# Designing a minibinder against an RNase H domain

The target is an RNase H type-1 domain-containing protein from Chloroflexota, and the sequence shown may be a single domain of it.

Target sequence: MHLIIYADGASRGNPGPAAIGAVIKDEQQKELVKISQYIGERTNNQAEYQAVIAALKEAARLKAATVTLHLDSELVAKQLAGSYKVRNLFLFPLYKEAAELCKKFVNLSIVHVGHEGNTEAHALAGAALKKFAGPKG

The starting binder has 87 residues and four helices: DEEEEEWIEEFFYDEEGFEALAYIVVYLKPSSEEMRKIKRKAEKIQDKMDELENDEDKGNSHEYIRLRKKLIKALKKLLKLVEKELQ

Predicted starting complex, target first:
């Protein structure tokens, strides 16, 4: 089974109140999972990693063999792909967790997309943030 | 204090030391407002350092070095507070 993931993390401030959003679809574009969750105070990059971790855990629970992961963060995409070394103490444990989850799949492709390519995940993160941290002022 | 700063700086260049320090600072639950403020400051410094490192020119390399020194100083203070709580 191949799953298509879109994941995004958002925060108000850096660090600040943060939330994650993700959507997981099959090859027929059927939505299998939506994630929209407030995660407390985080930096933007921490929230991005948390979104990836949450989505990959769901894909593993669904027993995906292969995954295409779409994310908006160039930093996170390149760190997970092995192109960037992780020298941030606060990201390193999140990176390790995400990397271990990636190993659960026969193949995982990481696609860095622009903001317009990740609108559903962005909206889910924004909705969670608005619900628990209040309206964007 | 100078010896302690060099000790922490060495952890940034040693992969096992870096990993150990990362897990300590990330999973540390601040027990005081002072610890919380220091941890938040360190997070902000590191996020700024990531921005500079991801610029292919490394932006301002003097600024990166300055931020690293500020980070080490913040981490030293945080670890001293943790050490006192364990006694």
């Amino acid at each position: 089974m191949h799953l298509i993931i879109y994941a995004d993390g958002a925060s108000r401030g850096n660090p600040g109140p943060a939330a994650i959003g993700a959507v997981i679809k099959d090859e027929q574009q059927k939505e299998l999972v939506k994630i929209s969750q407030y995660i407390g105070e985080r930096t933007n990059n921490q929230a991005e990693y948390q979104a990836v971790i949450a989505a990959l855990k769901e894909a593993a629970r669904l027993k995906a063999a292969t995954v295409t992961l779409h994310l908006d963060s160039e930093l996170v995409a390149k760190q997970l792909a092995g192109s960037y070394k992780v020298r941030n103490l606060f990201l390193f444990p999140l990176y390790k967790e995400a990397a271990e989850l990636c190993k659960k799949f026969v193949n995982l492709s990481i696609v860095h997309v622009g903001h317009e390519g990740n609108t559903e995940a962005h909206a889910l993160a924004g909705a969670a943030l608005k619900k628990f941290a209040g309206p964007k002022g | 204090d100078e010896e302690e700063e060099e000790w922490i700086e060495e952890f940034f260049y040693d992969e096992e030391g870096f990993e150990a320090l990362a897990y300590i600072v990330v999973y540390l639950k601040p027990s005081s407002e002072e610890m919380r403020k220091i941890k938040r400051k360190a997070e902000k410094i590191q996020d700024k350092m990531d921005e500079l490192e991801n610029d292919e020119d490394k932006g301002n390399s003097h600024e990166y070095i300055r931020l690293r020194k500020k980070l080490i100083k913040a981490l030293k203070k945080l670890l001293k507070l943790v050490e006192k709580e364990l006694q």

The site includes the target's loop from Y84 to F90, the helical residues just after it, and nearby surface around N14, P15, E41 to Q46, E74 and L75. All structures and binding effects here come from computation, not experiment.

Each mutant is made from the running best and compared with it, beginning with the starting design. Changes always refer to binder residues.

## R40E/Q46L

In which direction does R40E/Q46L push binding?

Prediction: sharply downward.

Binder R40 forms a salt bridge with target E41, and binder Q46 hydrogen-bonds to the backbone of target R87 and L89. The mutant cannot be placed reliably on the target. Glutamate would put like charges together and leucine's side chain cannot hydrogen-bond, so either change could be responsible.

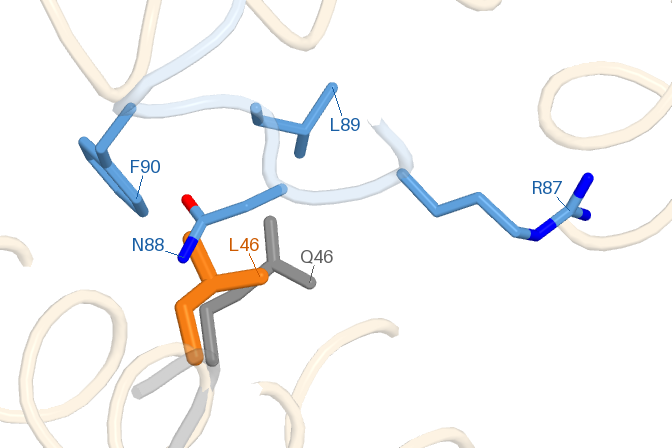
Q46L, with the mutant laid onto the earlier design's pose near target R87 to F90, showing the old side chain in gray, the new in orange and target residues in blue. The close-ups each come from a single predicted structure, whose polar contacts are dashed; the description keeps to bonds found in a majority of the models.

## E15R/L21A/A42E

Does E15R/L21A/A42E sacrifice binding strength?

Prediction: yes, a great deal of it.

Binder E15 only grazes target K85, whereas binder L21 rests on target L89 and binder A42 on target F90. No dependable bound arrangement emerges for the mutant. Shrinking one hydrophobic contact and putting a charge at another are both plausible causes.

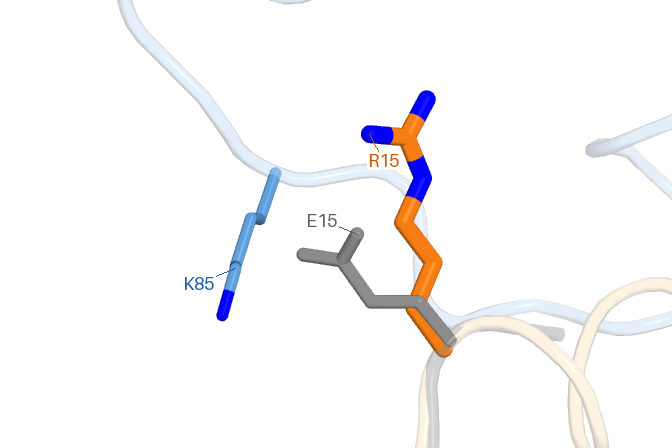
E15R beside target K85.

## D50A

Does D50A leave binding intact?

Prediction: no, it severely impairs binding.

Binder D50 lies against target N88 and hydrogen-bonds to it. Alanine's methyl group cannot make that bond, and the mutant's placement becomes uncertain. Because this change comes alone, it points directly to the importance of the aspartate.

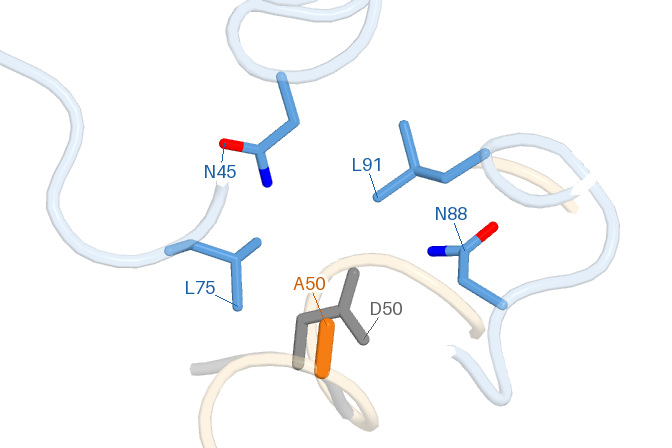
D50A among target N45, L75, N88 and L91.

## E43M/N54L

Does E43M/N54L reduce how well the binder holds onto the target?

Prediction: no, the hold becomes firmer.

Binder E43 hydrogen-bonds to target Q46 and touches target F90. Methionine gives up the bond but lies against target P15, T43 and F90. Leucine at binder position 54 keeps asparagine's contact with target Y84 and adds target E74 and L75. Binder R40 also gains a hydrogen bond to the backbone of target P15.

Broader nonpolar contact probably helps, though the credit cannot be divided. Both changes enter the running best.

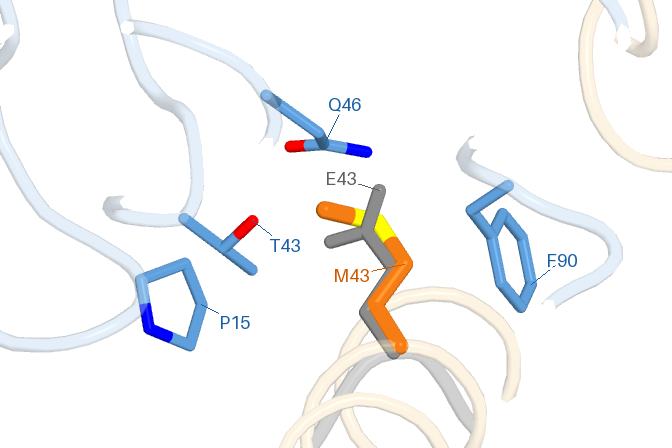
E43M with target P15, T43, Q46 and F90.

## V25Q/D50Q

Would you expect V25Q/D50Q to destabilise the complex?

Prediction: yes, it is likely to be greatly destabilised.

Glutamine at binder position 25 swaps valine's nonpolar contact with target L89 for a hydrogen bond to its backbone, while binder V26 loses target F90. Binder Q50 still touches target L75 and N88 but lacks aspartate's hydrogen bond to N88. That loss echoes D50A and may outweigh the new bond.

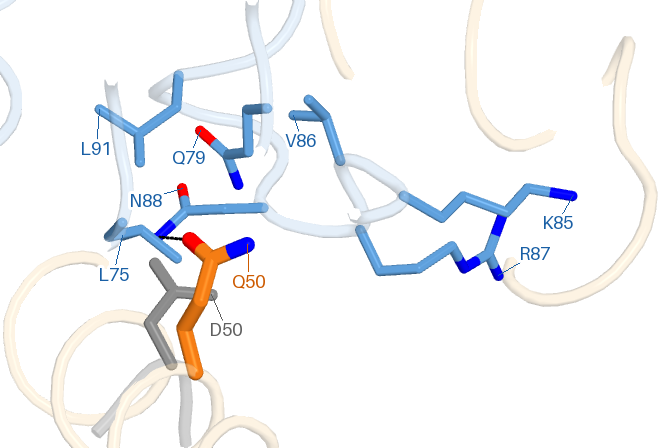
D50Q near target L75, R87, N88 and L91.

## A22G/D50F

Does A22G/D50F tend to improve or spoil binding?

Prediction: it tends to spoil it badly.

Binder A22 nestles against target L89, F92 and P93. Glycine removes its methyl group and tends to loosen helices, while phenylalanine puts a bulky ring where binder D50 bonds to target N88. The mutant has no trustworthy docked structure, and losing D50 might be enough to explain that.

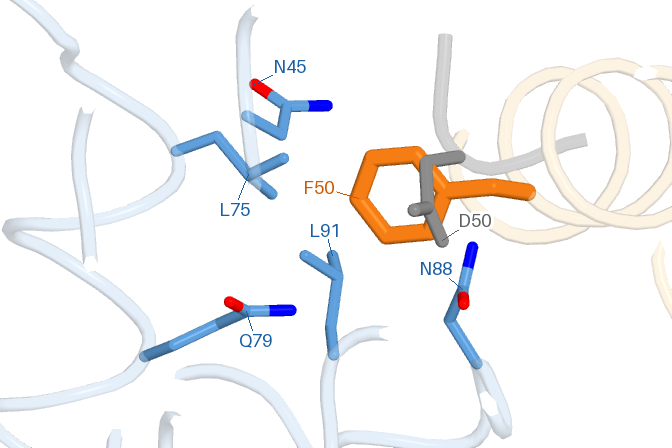
D50F among target N45, L75, N88 and L91.

## G59E

In which direction does G59E push binding?

Prediction: nowhere; it stays about where it was.

Position 59 lies in a binder loop, where neither glycine nor glutamate makes lasting contact with the target. The added charge seems to matter little, and the running best stands.

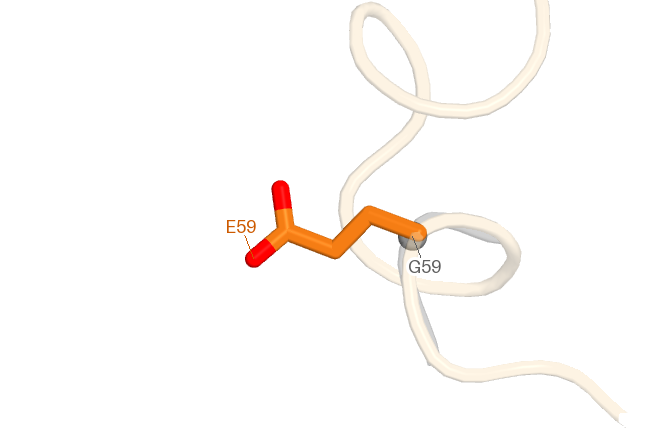
G59E, with no target residue near enough to draw.

## E19F/D50S

Does E19F/D50S sacrifice binding strength?

Prediction: yes, strength is sacrificed.

Binder F19 touches target F92, as the glutamate did. Binder S50 keeps a hydrogen bond to target N88 but loses aspartate's close fit against target L75 and N88. Binder Y23 also loses target F92 and P93, though new hydrogen bonds to target N45 and Y84 appear elsewhere. Keeping the N88 bond may be why this setback is milder than the earlier ones involving D50.

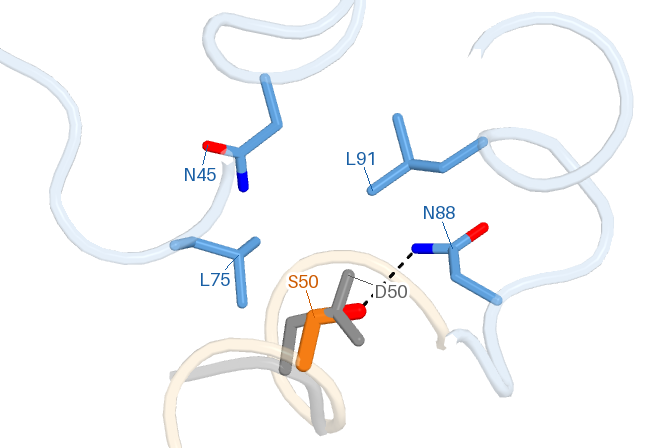
D50S among target N45, L75, N88 and L91.

## V25A/R36I

Does V25A/R36I leave binding intact?

Prediction: yes, essentially untouched.

Alanine at binder position 25 keeps valine's contact with target F90 but no longer reaches target L89. Binder position 36 has no persistent target contact with either side chain. A smaller nonpolar residue seems acceptable at 25, but neither change is kept.

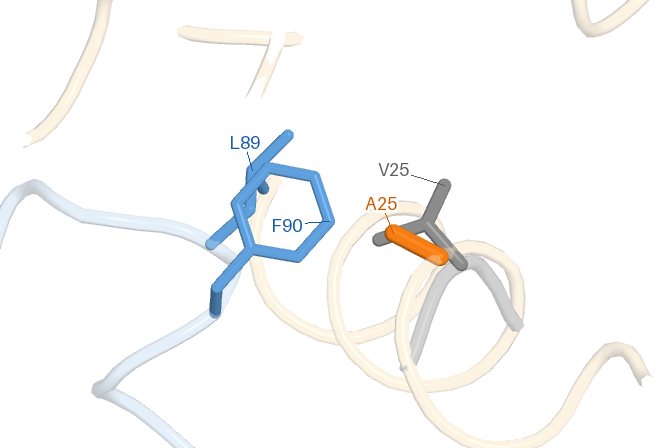
V25A beside target L89 and F90.

## V26Y/K44R/D47E

Does V26Y/K44R/D47E weaken the binder's hold on the target?

Prediction: no, the hold becomes firmer.

Binder Y26 covers target F90 and P93, as valine did, and extends to target L94. Binder D47 already hydrogen-bonds to target N14 and N45; the longer glutamate adds bonds to target T43 and the N45 backbone and fits closely against these residues. Binder R44 only brushes target N14 and P15, where lysine rested on P15.

Greater reach at 26 and 47 is a plausible explanation, though neither is isolated. All three changes join the running best.

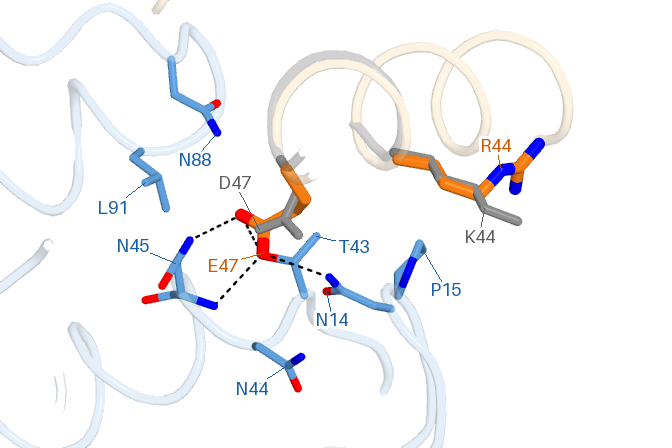
D47E and K44R near target N14, P15, T43 and N45.

## L54Y

Would you expect L54Y to destabilise the complex?

Prediction: no, stability likely stays about the same.

Binder Y54 retains leucine's contacts with target L75 and Y84, loses target E74 and hydrogen-bonds to the backbone of target K85. Binder E47 gains a bond to target N88, and binder E53 a salt bridge with target R87. These additions bring no clear predicted advantage, so leucine stays.

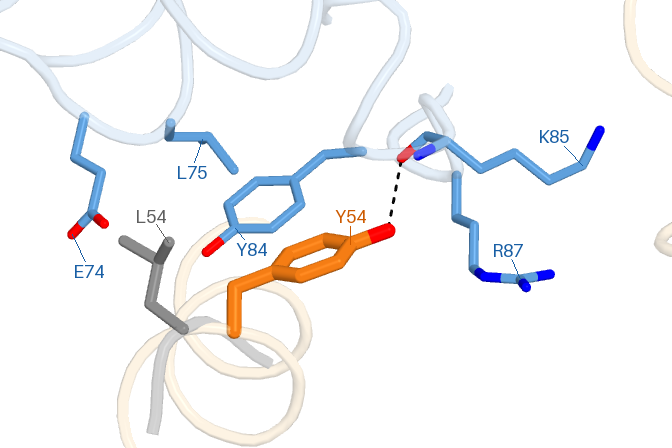
L54Y near target E74, L75, Y84, K85 and R87.

## K39H/A42Q

Does K39H/A42Q tend to improve or spoil binding?

Prediction: it tends to spoil it severely.

Both binder positions touch target F90 before and after. The losses occur elsewhere: binder V25 and binder L75 part from target L89, and binder Y26 from target F90. A larger residue at 42 may push the binder's helices off this loop, which would also fit the mutant containing A42E, but K39H could contribute.

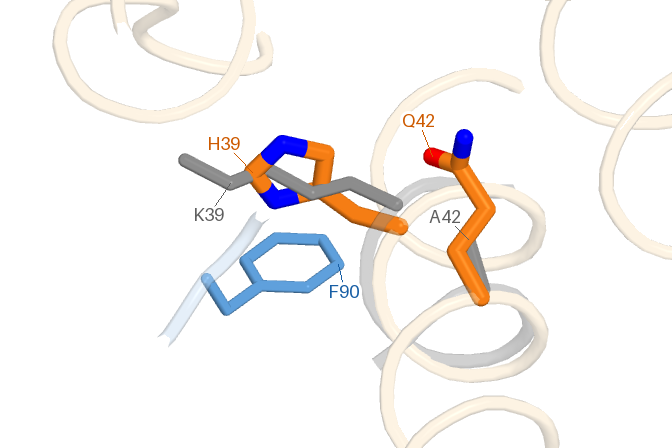
K39H and A42Q around target F90.

## E51Q

In which direction does E51Q push binding?

Prediction: neither way to any real extent.

Binder E51 has no stable target contact in the running best, and glutamine finds none either. The negative charge appears dispensable here, and the change is not adopted.

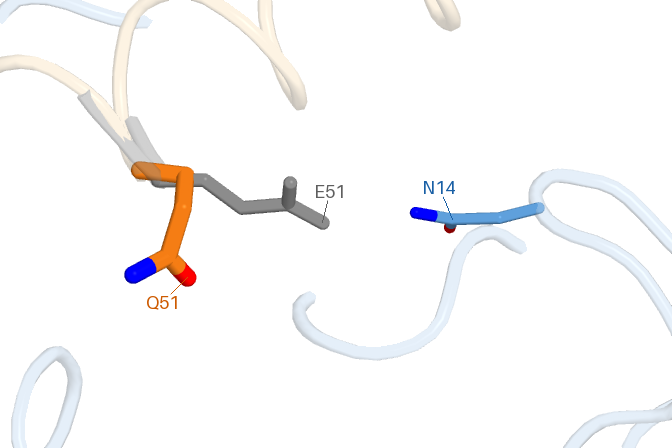
E51Q near target N14.

## A22S/Y26F

Does A22S/Y26F sacrifice binding strength?

Prediction: no, strength is preserved.

Binder S22 keeps alanine's contacts with target L89 and F92 and adds a hydrogen bond to the L89 backbone. Binder F26 covers target F90, P93 and L94 just as tyrosine does, suggesting that the ring matters more than its hydroxyl. The running best is unchanged.

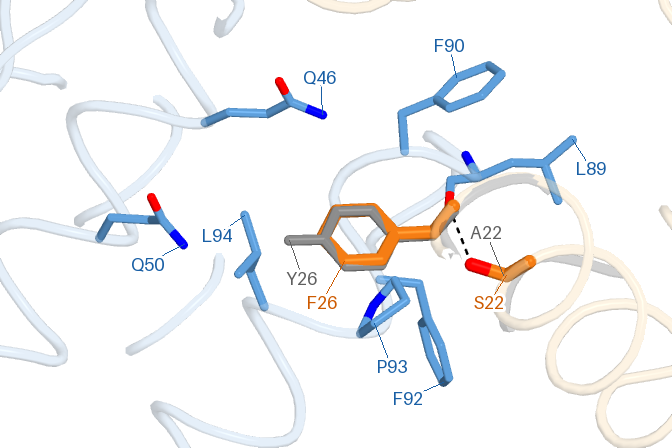
Y26F and A22S with target L89, F90, F92, P93 and L94.

## F18L/M43F/E53W

Does F18L/M43F/E53W leave binding intact?

Prediction: no, it greatly impairs binding.

Binder L18 keeps phenylalanine's contacts with target R87, L89 and F92, and binder W53 settles against target Y84, which glutamate only skimmed. Binder F43 trades methionine's contact with target P15 for target N14, while binder R40 loses its salt bridge to target E41. A rigid ring may fit position 43 less well than flexible methionine, but the cause is not isolated.

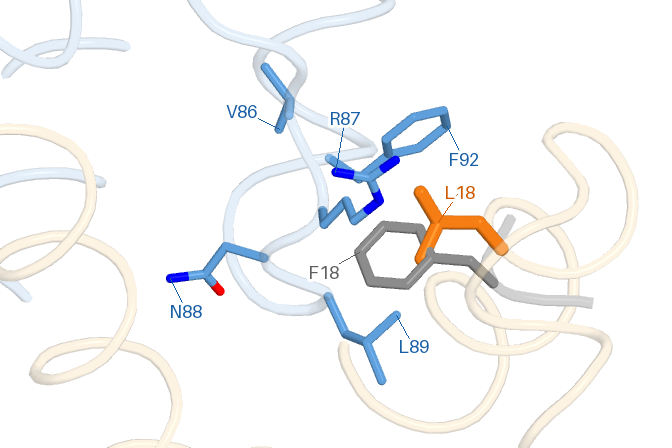
F18L near target R87, L89 and F92.

## E4L/Y23E/E47D

Does E4L/Y23E/E47D reduce the binder's hold on the target?

Prediction: no, the hold is about the same.

Binder position 4 stays clear of the target. Binder E23 loses tyrosine's contacts with target F92 and P93, and binder D47 keeps only a hydrogen bond to target N14 and contact with target T43. A new salt bridge between binder E19 and target K96 may compensate, or the lost contacts may contribute little. None of these changes is carried forward.

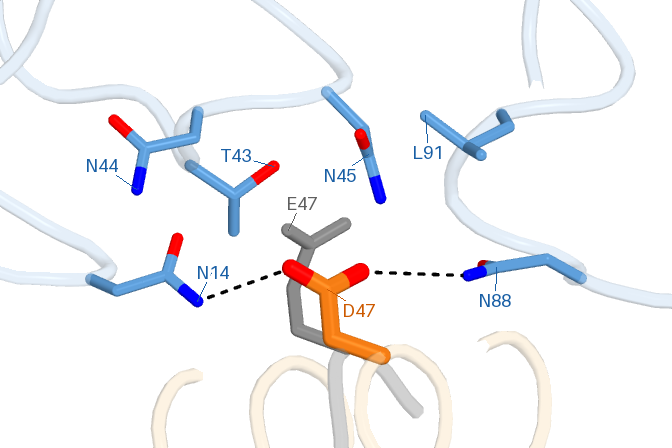
E47D near target N14, T43 and N45.

## F12Y

Would you expect F12Y to destabilise the complex?

Prediction: no, the complex is likely stabilised.

Both rings at binder position 12 rest against target L89. Binder Y12 also hydrogen-bonds to target R87, but through its own backbone, as F12 did in the starting design. The contacts therefore do not explain how the hydroxyl helps. F12Y enters the running best.

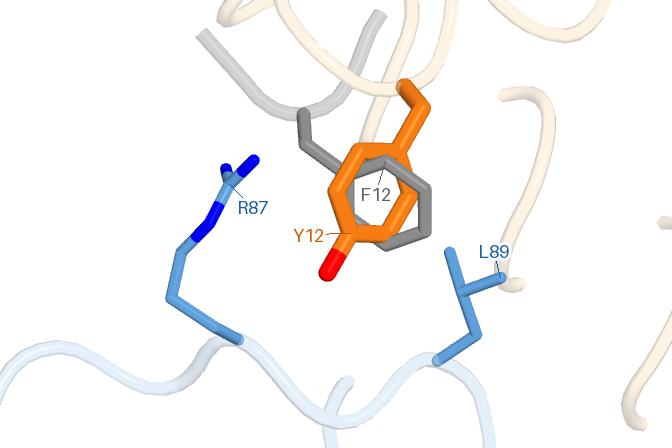
F12Y beside target R87 and L89.

## L21A/V25T/M43W

Does L21A/V25T/M43W tend to improve or spoil binding?

Prediction: it tends to spoil it by a wide margin.

Binder A21 scarcely reaches target L89, and binder T25 loses it. Binder W43 keeps methionine's contacts and spreads onto target E41, R42 and Q46. Yet binder Y26 loses target F90, and binder Q46 loses its bond to the backbone of target R87. Thinner cover on target L89, crowding by tryptophan, or both may be responsible.

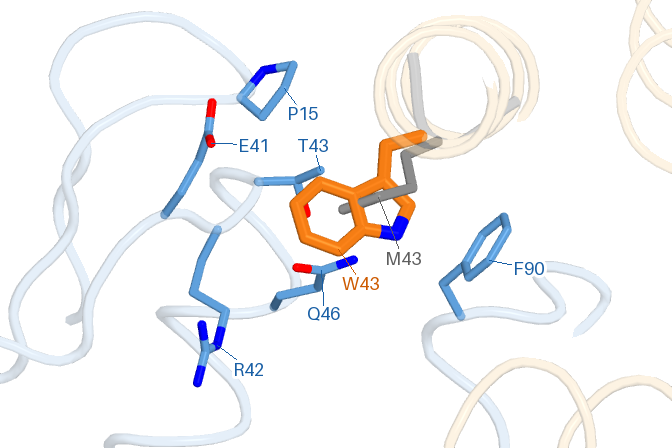
M43W among target P15, E41, R42, T43, Q46 and F90.

## L79V

In which direction does L79V push binding?

Prediction: nowhere; it stays put.

Neither side chain at this position in the binder's fourth helix keeps contact with the target. Binder R40 loses its hydrogen bond to the backbone of target P15, apparently at little cost. Leucine is retained.

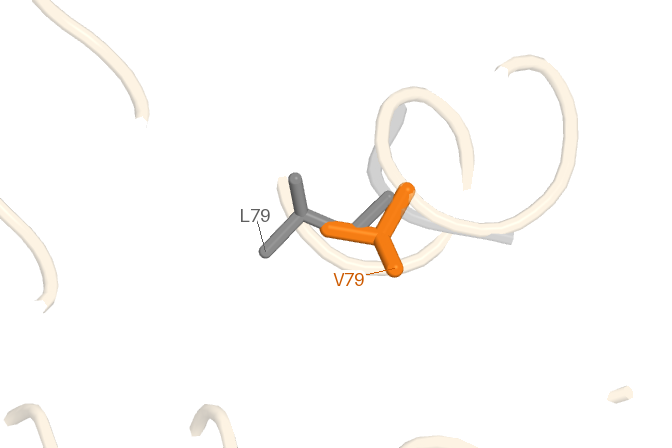
L79V, with no target residue close enough to show.

## What this target wants from a binder

The best design carries F12Y/V26Y/E43M/K44R/D47E/N54L. Its interface is modelled with confidence, and it is predicted to bind far better than the start.

Final sequence: DEEEEEWIEEFYYDEEGFEALAYIVYYLKPSSEEMRKIKRKAMRIQEKMDELELDEDKGNSHEYIRLRKKLIKALKKLLKLVEKELQ

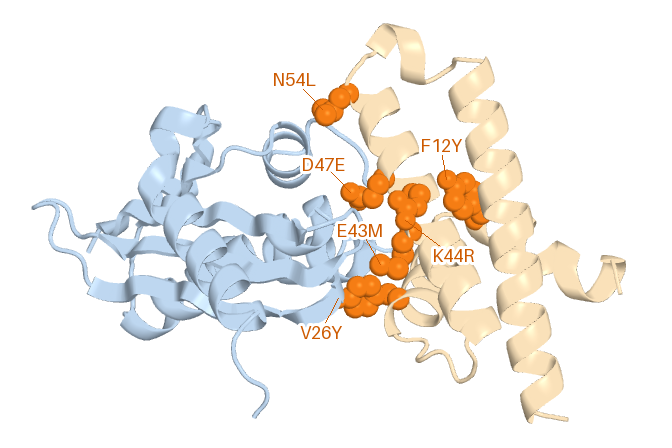
The whole final complex, with the target pale blue, the binder pale orange and side chains that differ from the start as orange spheres.

The predictions favor a snug, largely nonpolar cradle for target L89 and F90, extending over target F92, P93 and L94. The binder supplies it with tyrosine at 12, aromatic rings at 18 and 26, leucine at 21 and 75, and small side chains at 22, 25 and 42. Binder M43 spans target P15, T43 and F90, while leucine or tyrosine at 54 covers target L75 and Y84.

They also favor specific polar partners beside that cradle. The clearest is binder D50, bonded to target N88. Binder Q46 bonds to the target loop's backbone, binder R40 pairs with target E41, and an acidic residue at binder position 47 meets target N14, although these are never tested alone.

Above all, the predictions argue against replacing binder D50. Shrinking binder L21, enlarging binder A42 and placing a ring at binder position 43 also look risky, though each appears only alongside other changes. Changes away from the interface offer little, and extra contacts alone do not ensure stronger predicted binding.